# Mutational analysis of a nanobody designed against ribosomal protein uS8z/uS8w

Target, small ribosomal subunit protein uS8z/uS8w: MVRISVLNDALKSMYNAEKRGKRQVMIRPSSKVIIKFLIVMQKHGYIGEFEYVDDHRSGKIVVELNGRLNKCGVISPRFDVGVKEIEGWTARLLPSRQFGYIVLTTSAGIMDHEEARRKNVGGKVLGFFY

Starting nanobody, numbered sequentially rather than by an antibody scheme: QVQLQESGGGLVQAGGSLRLSCTTSGFTSNLLILSWFRQAPGEEREFVGAIVLFGGITDYADSVKGRFTISRDNAKNTFYLQMNSLKTEDTAVYYCAALAENPEDPGFLYQYWGQGTQVTVSS

The predicted pose of the binder on its target:
Amino acid sequence: MVRISVLNDALKSMYNAEKRGKRQVMIRPSSKVIIKFLIVMQKHGYIGEFEYVDDHRSGKIVVELNGRLNKCGVISPRFDVGVKEIEGWTARLLPSRQFGYIVLTTSAGIMDHEEARRKNVGGKVLGFFY
Amino acid sequence: QVQLQESGGGLVQAGGSLRLSCTTSGFTSNLLILSWFRQAPGEEREFVGAIVLFGGITDYADSVKGRFTISRDNAKNTFYLQMNSLKTEDTAVYYCAALAENPEDPGFLYQYWGQGTQVTVSS
């Protein structure tokens, strides 16, 4: 098994914890990418609150889980995606066009695919949740 | 169940070329990404390159960009890794791996792996 990124480890921990019915999960190490991904998930109500804990190393994040996260995952590598290509990714990764989100890293920041479309920006695919 | 089988490995001199094949079989209609990885003795598996099956978008590790190319035969369930300008540091066991659409185990990445094919680049 190839370890791909700390973001992958974080999302794996969240998925496993939610599947087991846990109310919270600790993510270590933290990163700016992880925090920004969590902000998108929280914005859409898929997780509760989370708190960064400075351990004078790479940091930790404690995330409250609310039972709404069905799946999340990383896409690796981070393929380039233009605005016009977003539809193909949503059709293949999400359970329907009405539910779930693709998370992109763009020149304007990390955002979901709906925001990327509204801002007419492309970027790289990071992952998904639903 | 999807099965992956690599072939085409062997011994080649530095500066030479080699083409690896990855043949997919079983239920393949839901595959999203096919990737090549490699592992030298005593090292962790290293990403080499990948192709998104819809649209054919590719990406490569910096160490192989411009030398390696991933392609597929549209009429067959076969993917290729064309390796040009080979270097001794390219010596490794090469694996193909696949990620399916709507993966049952998301975030844990490639669900299907081949058994690997040895590539040895001599000086």

All structures and effects described here are computed predictions, plausible but untested by experiment.

## The surface around target P77 and F79

The first trial mutates D to W at position 59, in the binder's CDR2, and predicted affinity decreases. D59 rests against target P77 and F79, whereas the variant cannot be placed on the target reliably. The indole may be too bulky for this site. The starting design remains the incumbent, meaning the best design so far.

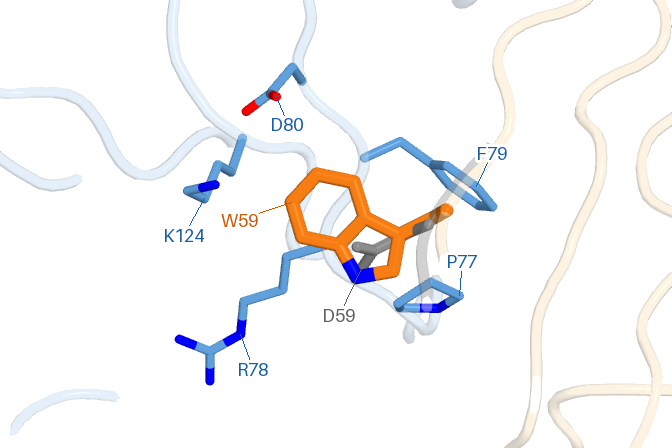
D to W at binder position 59, with the old side chain in gray, the new one in orange, and target P77, R78, F79, D80 and K124 in blue. Each close-up shows one of several predicted models, with close polar atoms joined by dashes; the text counts only contacts that most of the models share.

Mutating I to L at position 33, in CDR1, is predicted to impair binding severely. I33 lies against target F79, and the leucine variant has no dependable binding geometry. Because the two side chains match in size and are both hydrophobic, the shape of isoleucine probably matters.

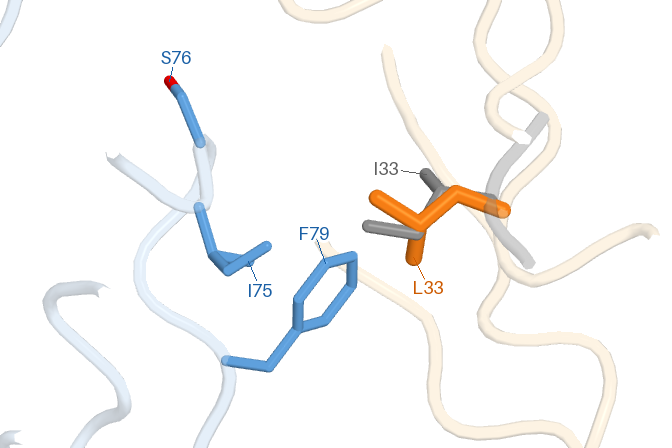
I to L at binder position 33, near target I75, S76 and F79.

With I to P at position 33, the predicted effect is also strongly negative. No reliable complex shows what becomes of the contact with target F79. Proline lacks the branched shape of isoleucine, and it may also distort the local backbone.

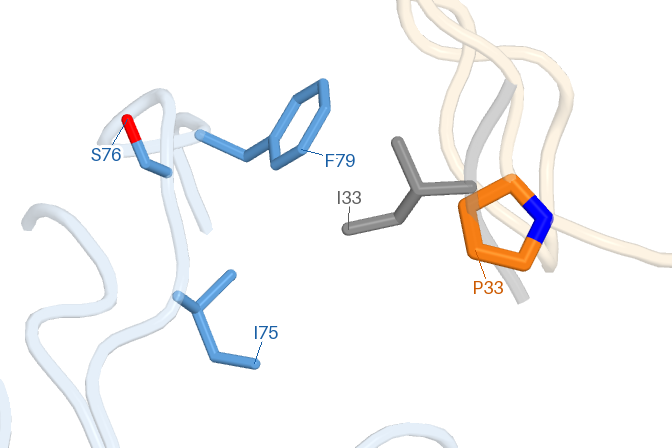
I to P at binder position 33, overlaid on the incumbent's pose, with target I75, S76 and F79.

A variant carrying D to Y at position 59 is predicted to bind worse. Its placement is uncertain, as with tryptophan. Target P77 and F79 are plausible partners for an aromatic ring, but both trials suggest that the compact aspartate suits this space better.

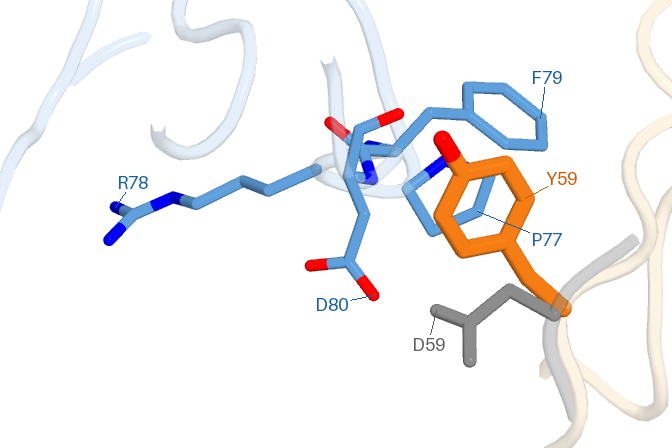
D to Y at binder position 59, overlaid on the incumbent's pose, with target P77, R78, F79 and D80.

Predicted affinity decreases sharply on mutating A to M at position 50, in CDR2. The alanine methyl group touches target P77 and F79, and the methionine variant finds no convincing fit. A longer side chain probably holds the two surfaces apart.

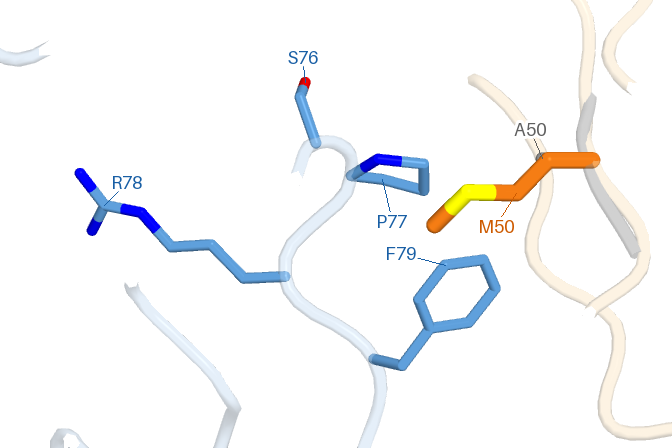
A to M at binder position 50, overlaid on the incumbent's pose, with target S76, P77, R78 and F79.

## CDR3 and the base of CDR2

The mutation of E to D at position 104, in CDR3, leaves predicted affinity essentially unchanged. E104 only grazes target Y15 and K71, and D104 grazes Y15 alone. Shortening this peripheral side chain while keeping its charge appears to matter little, and the incumbent stays.

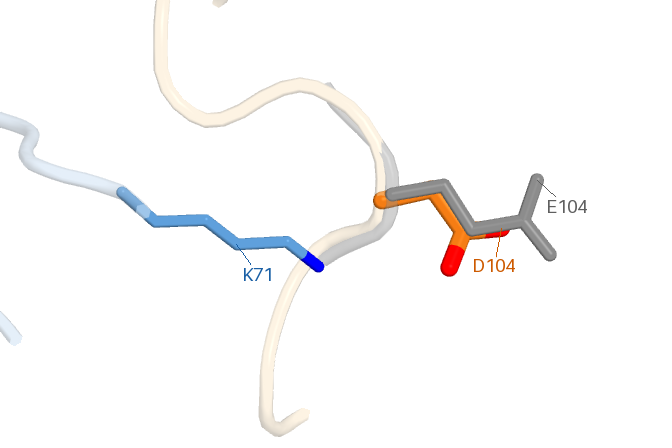
E to D at binder position 104, beside target K71.

For A to I at position 50, the predicted effect is strongly negative. The alanine's contact with target P77 and F79 gives way to a poorly defined complex. Branched isoleucine and flexible methionine fare similarly, which points to a limit on volume.

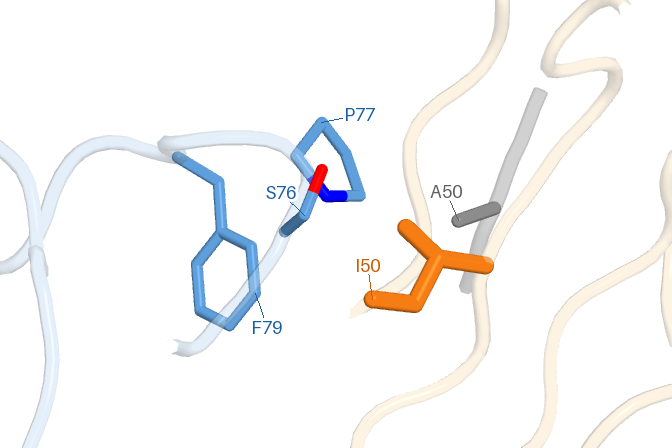
A to I at binder position 50, near target S76, P77 and F79.

Mutating F to L at position 108, in CDR3, is predicted to improve binding. F108 leans on target K12, whereas L108 has no persistent partner on the target, so the contacts do not explain the gain. This variant becomes the incumbent, and L108 is carried forward.

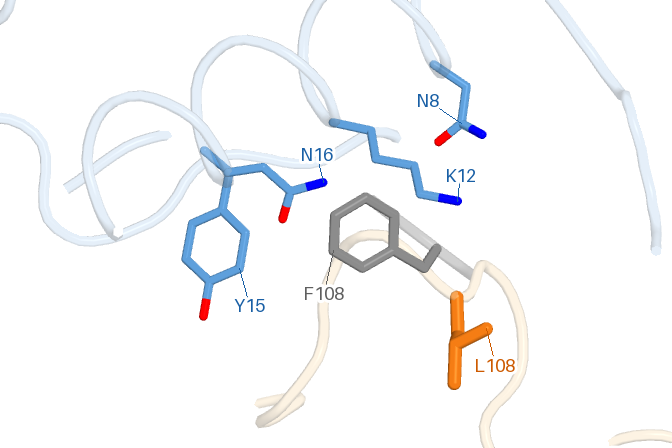
F to L at binder position 108, with target N8, K12, Y15 and N16.

On this background, E to D at position 101, in CDR3, greatly decreases predicted affinity. E101 lies along target R92 and forms a salt bridge with it, while the aspartate variant cannot be positioned with confidence. The charge is conserved, so the likely problem is the reach lost with one methylene group.

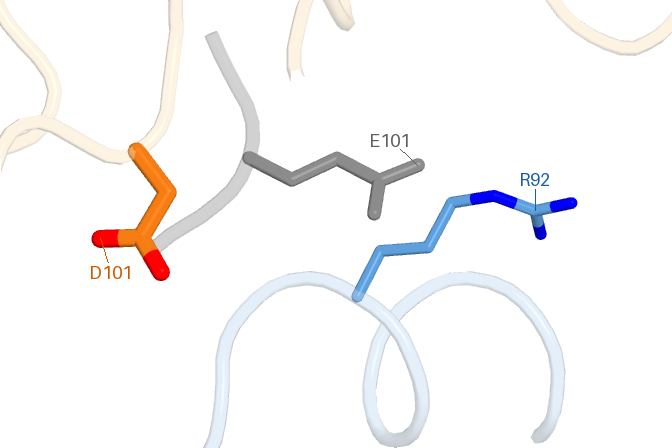
E to D at binder position 101, overlaid on the incumbent's pose, with target R92.

The mutation of E to Q at position 101 is also predicted to impair binding, though less severely. Q101 still lies against target R92, but the salt bridge disappears, as does a hydrogen bond between the backbones of binder N102 and target R92. Together, the two trials suggest that this position needs both the length and the charge of glutamate.

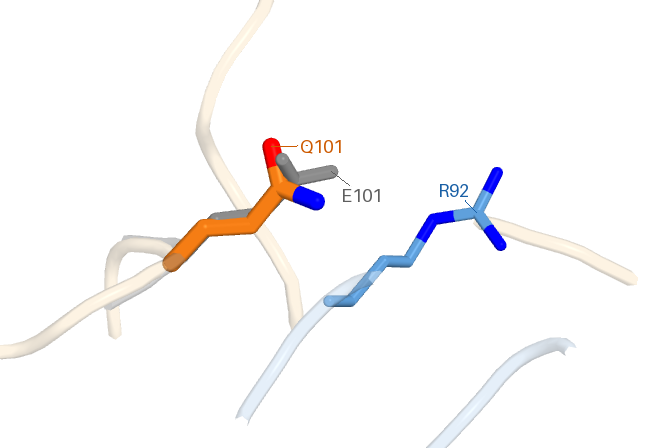
E to Q at binder position 101, beside target R92.

When A to M at position 50 is tried again, now alongside L108, the variant is predicted to bind far worse than the incumbent. Once more no trustworthy complex emerges. The change in CDR3 apparently makes no extra room beside target P77 and F79.

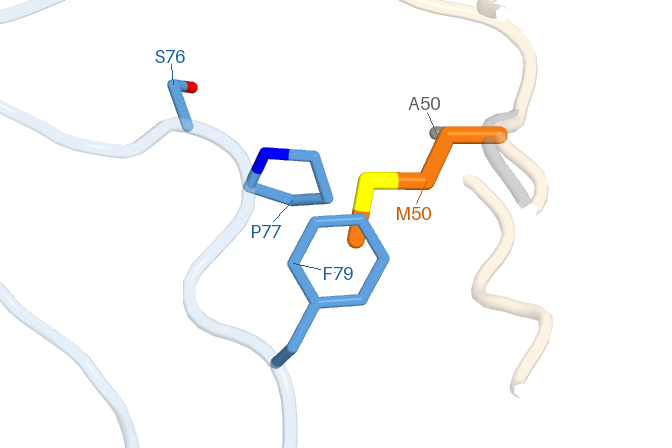
A to M at binder position 50, overlaid on the incumbent's pose, with target S76, P77 and F79.

## The CDR loops and target residues 75 to 93

Mutating I to K at position 57, in CDR2, increases predicted affinity. I57 merely brushes target F79, D80 and E85, whereas K57 donates a hydrogen bond to the D80 backbone and forms a salt bridge with E85. A long, positively charged side chain suits this acidic patch, and its bonds seem to outweigh a lost contact between binder A50 and target F79. K57 joins L108 in the incumbent.

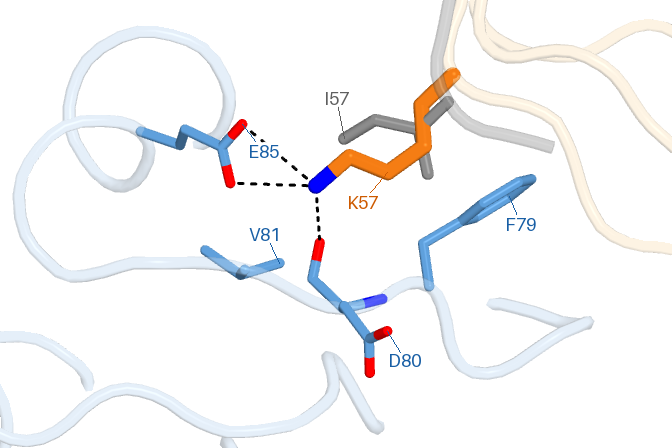
I to K at binder position 57, near target F79, D80, V81 and E85.

The predicted effect of N to G at position 30, in CDR1, is about neutral. Neither residue engages the target consistently. Elsewhere, binder framework residues F37 and R45 gain contact with target V2, and R45 also with target M1, without evident benefit. The mutation is not retained.

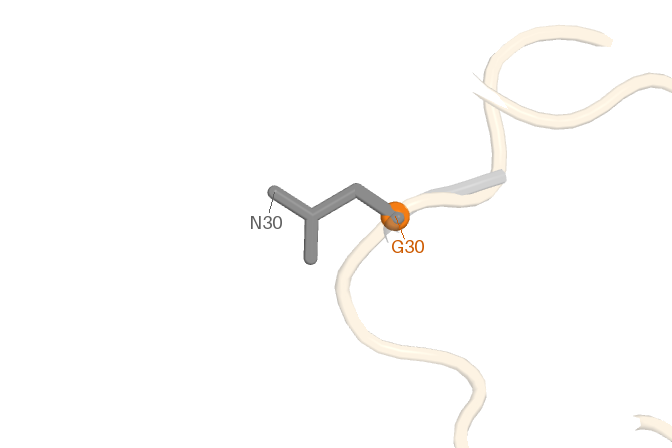
N to G at binder position 30, with no target residue close enough to be drawn.

With F to V at position 54, in CDR2, predicted affinity decreases steeply. The phenyl ring covers G88, W89 and R92 on a target helix, and the valine variant has no well-defined placement. Valine is probably too short to span this surface.

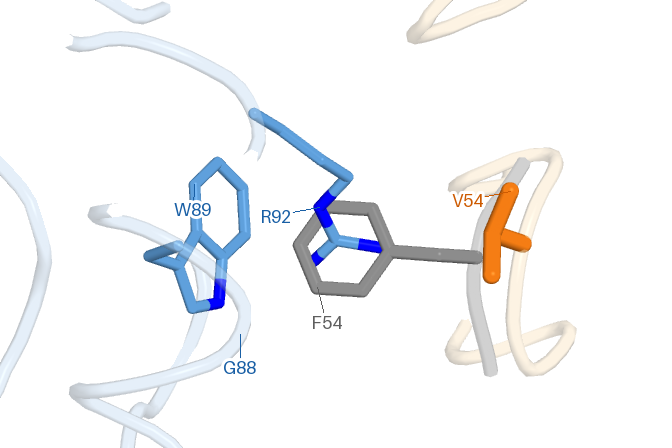
F to V at binder position 54, facing target G88, W89 and R92.

The neighbouring mutation, G to L at position 55, has a positive predicted effect. Glycine makes no lasting contact, while leucine settles against target E85. Binder N102 also gains a hydrogen bond to the backbone of target R92, and binder F37 and R45 pick up target V2. Those framework contacts also appeared in the neutral trial at position 30, so the leucine packing and the hydrogen bond are the likelier causes. L55 is carried forward.

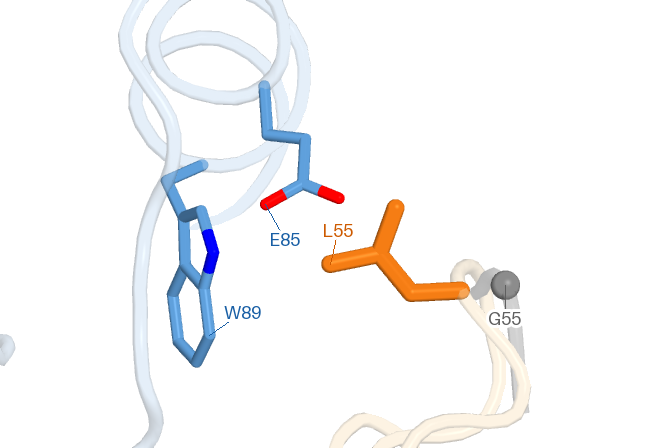
G to L at binder position 55, near target E85 and W89.

Mutating L to P at position 99, in CDR3, is predicted to impair binding greatly. L99 only skims target I75, and P99 makes no sustained contact. The larger losses lie further along the loop, where binder E101 gives up its packing and salt bridge with target R92, and binder N102 its backbone-to-backbone hydrogen bond with that residue. Proline probably reshapes CDR3, and a regained contact between binder A50 and target F79 does not compensate.

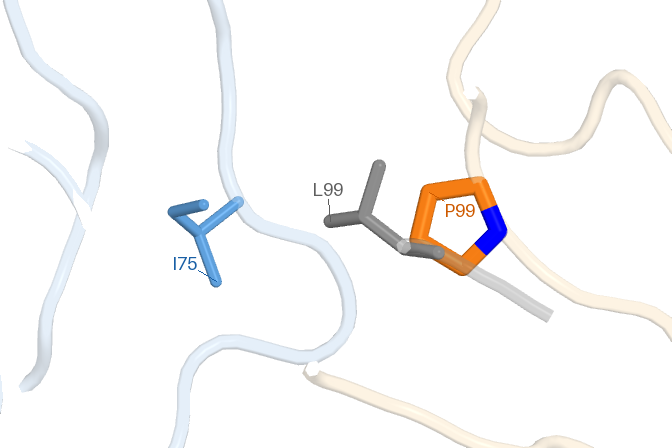
L to P at binder position 99, beside target I75.

A variant with F to S at position 54 is predicted to bind far worse. Serine removes the ring that covers target G88, W89 and R92, and the complex again becomes uncertain. Since neither a smaller hydrophobic residue nor a small polar one substitutes, the broad aromatic surface appears to be important.

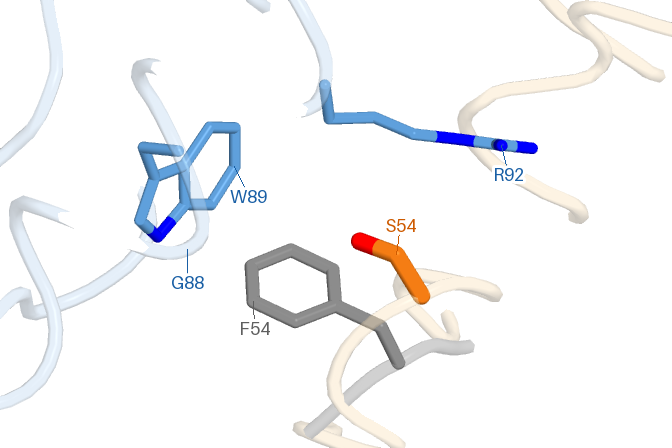
F to S at binder position 54, facing target G88, W89 and R92.

## The interface as a whole

The best design combines F to L at position 108, I to K at position 57 and G to L at position 55. It is predicted to bind far better than the starting nanobody, although its interface is modelled with only moderate confidence.

Its sequence is: QVQLQESGGGLVQAGGSLRLSCTTSGFTSNLLILSWFRQAPGEEREFVGAIVLFLGKTDYADSVKGRFTISRDNAKNTFYLQMNSLKTEDTAVYYCAALAENPEDPGLLYQYWGQGTQVTVSS

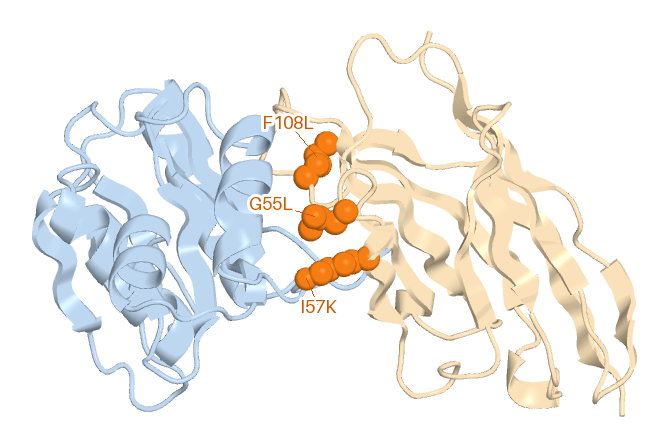
The final complex, with the target in pale blue, the binder in pale orange, and the side chains that differ from the start as orange spheres.

Around target P77 and F79, the predictions favor a close fit from binder I33, a very small residue at position 50 and the compact D59. Binder F47 and V52 also line this surface, though neither is varied here. Along the target helix, the predictions favor an aromatic ring at binder position 54 and a glutamate at position 101, long enough to pair its charge with target R92. Near target D80 and E85, they favor lysine at binder position 57 for polar bonds and leucine at position 55 for packing. Leucine is also preferred to phenylalanine at binder position 108, for no clear structural reason, while positions 30 and 104 tolerate the mutations tried.

By the same predictions, a binder should avoid added bulk at position 50, large aromatics at 59, leucine or proline at 33, smaller residues at 54, a shorter or uncharged side chain at 101, and proline at 99, where it appears to disturb the hold of CDR3 on target R92.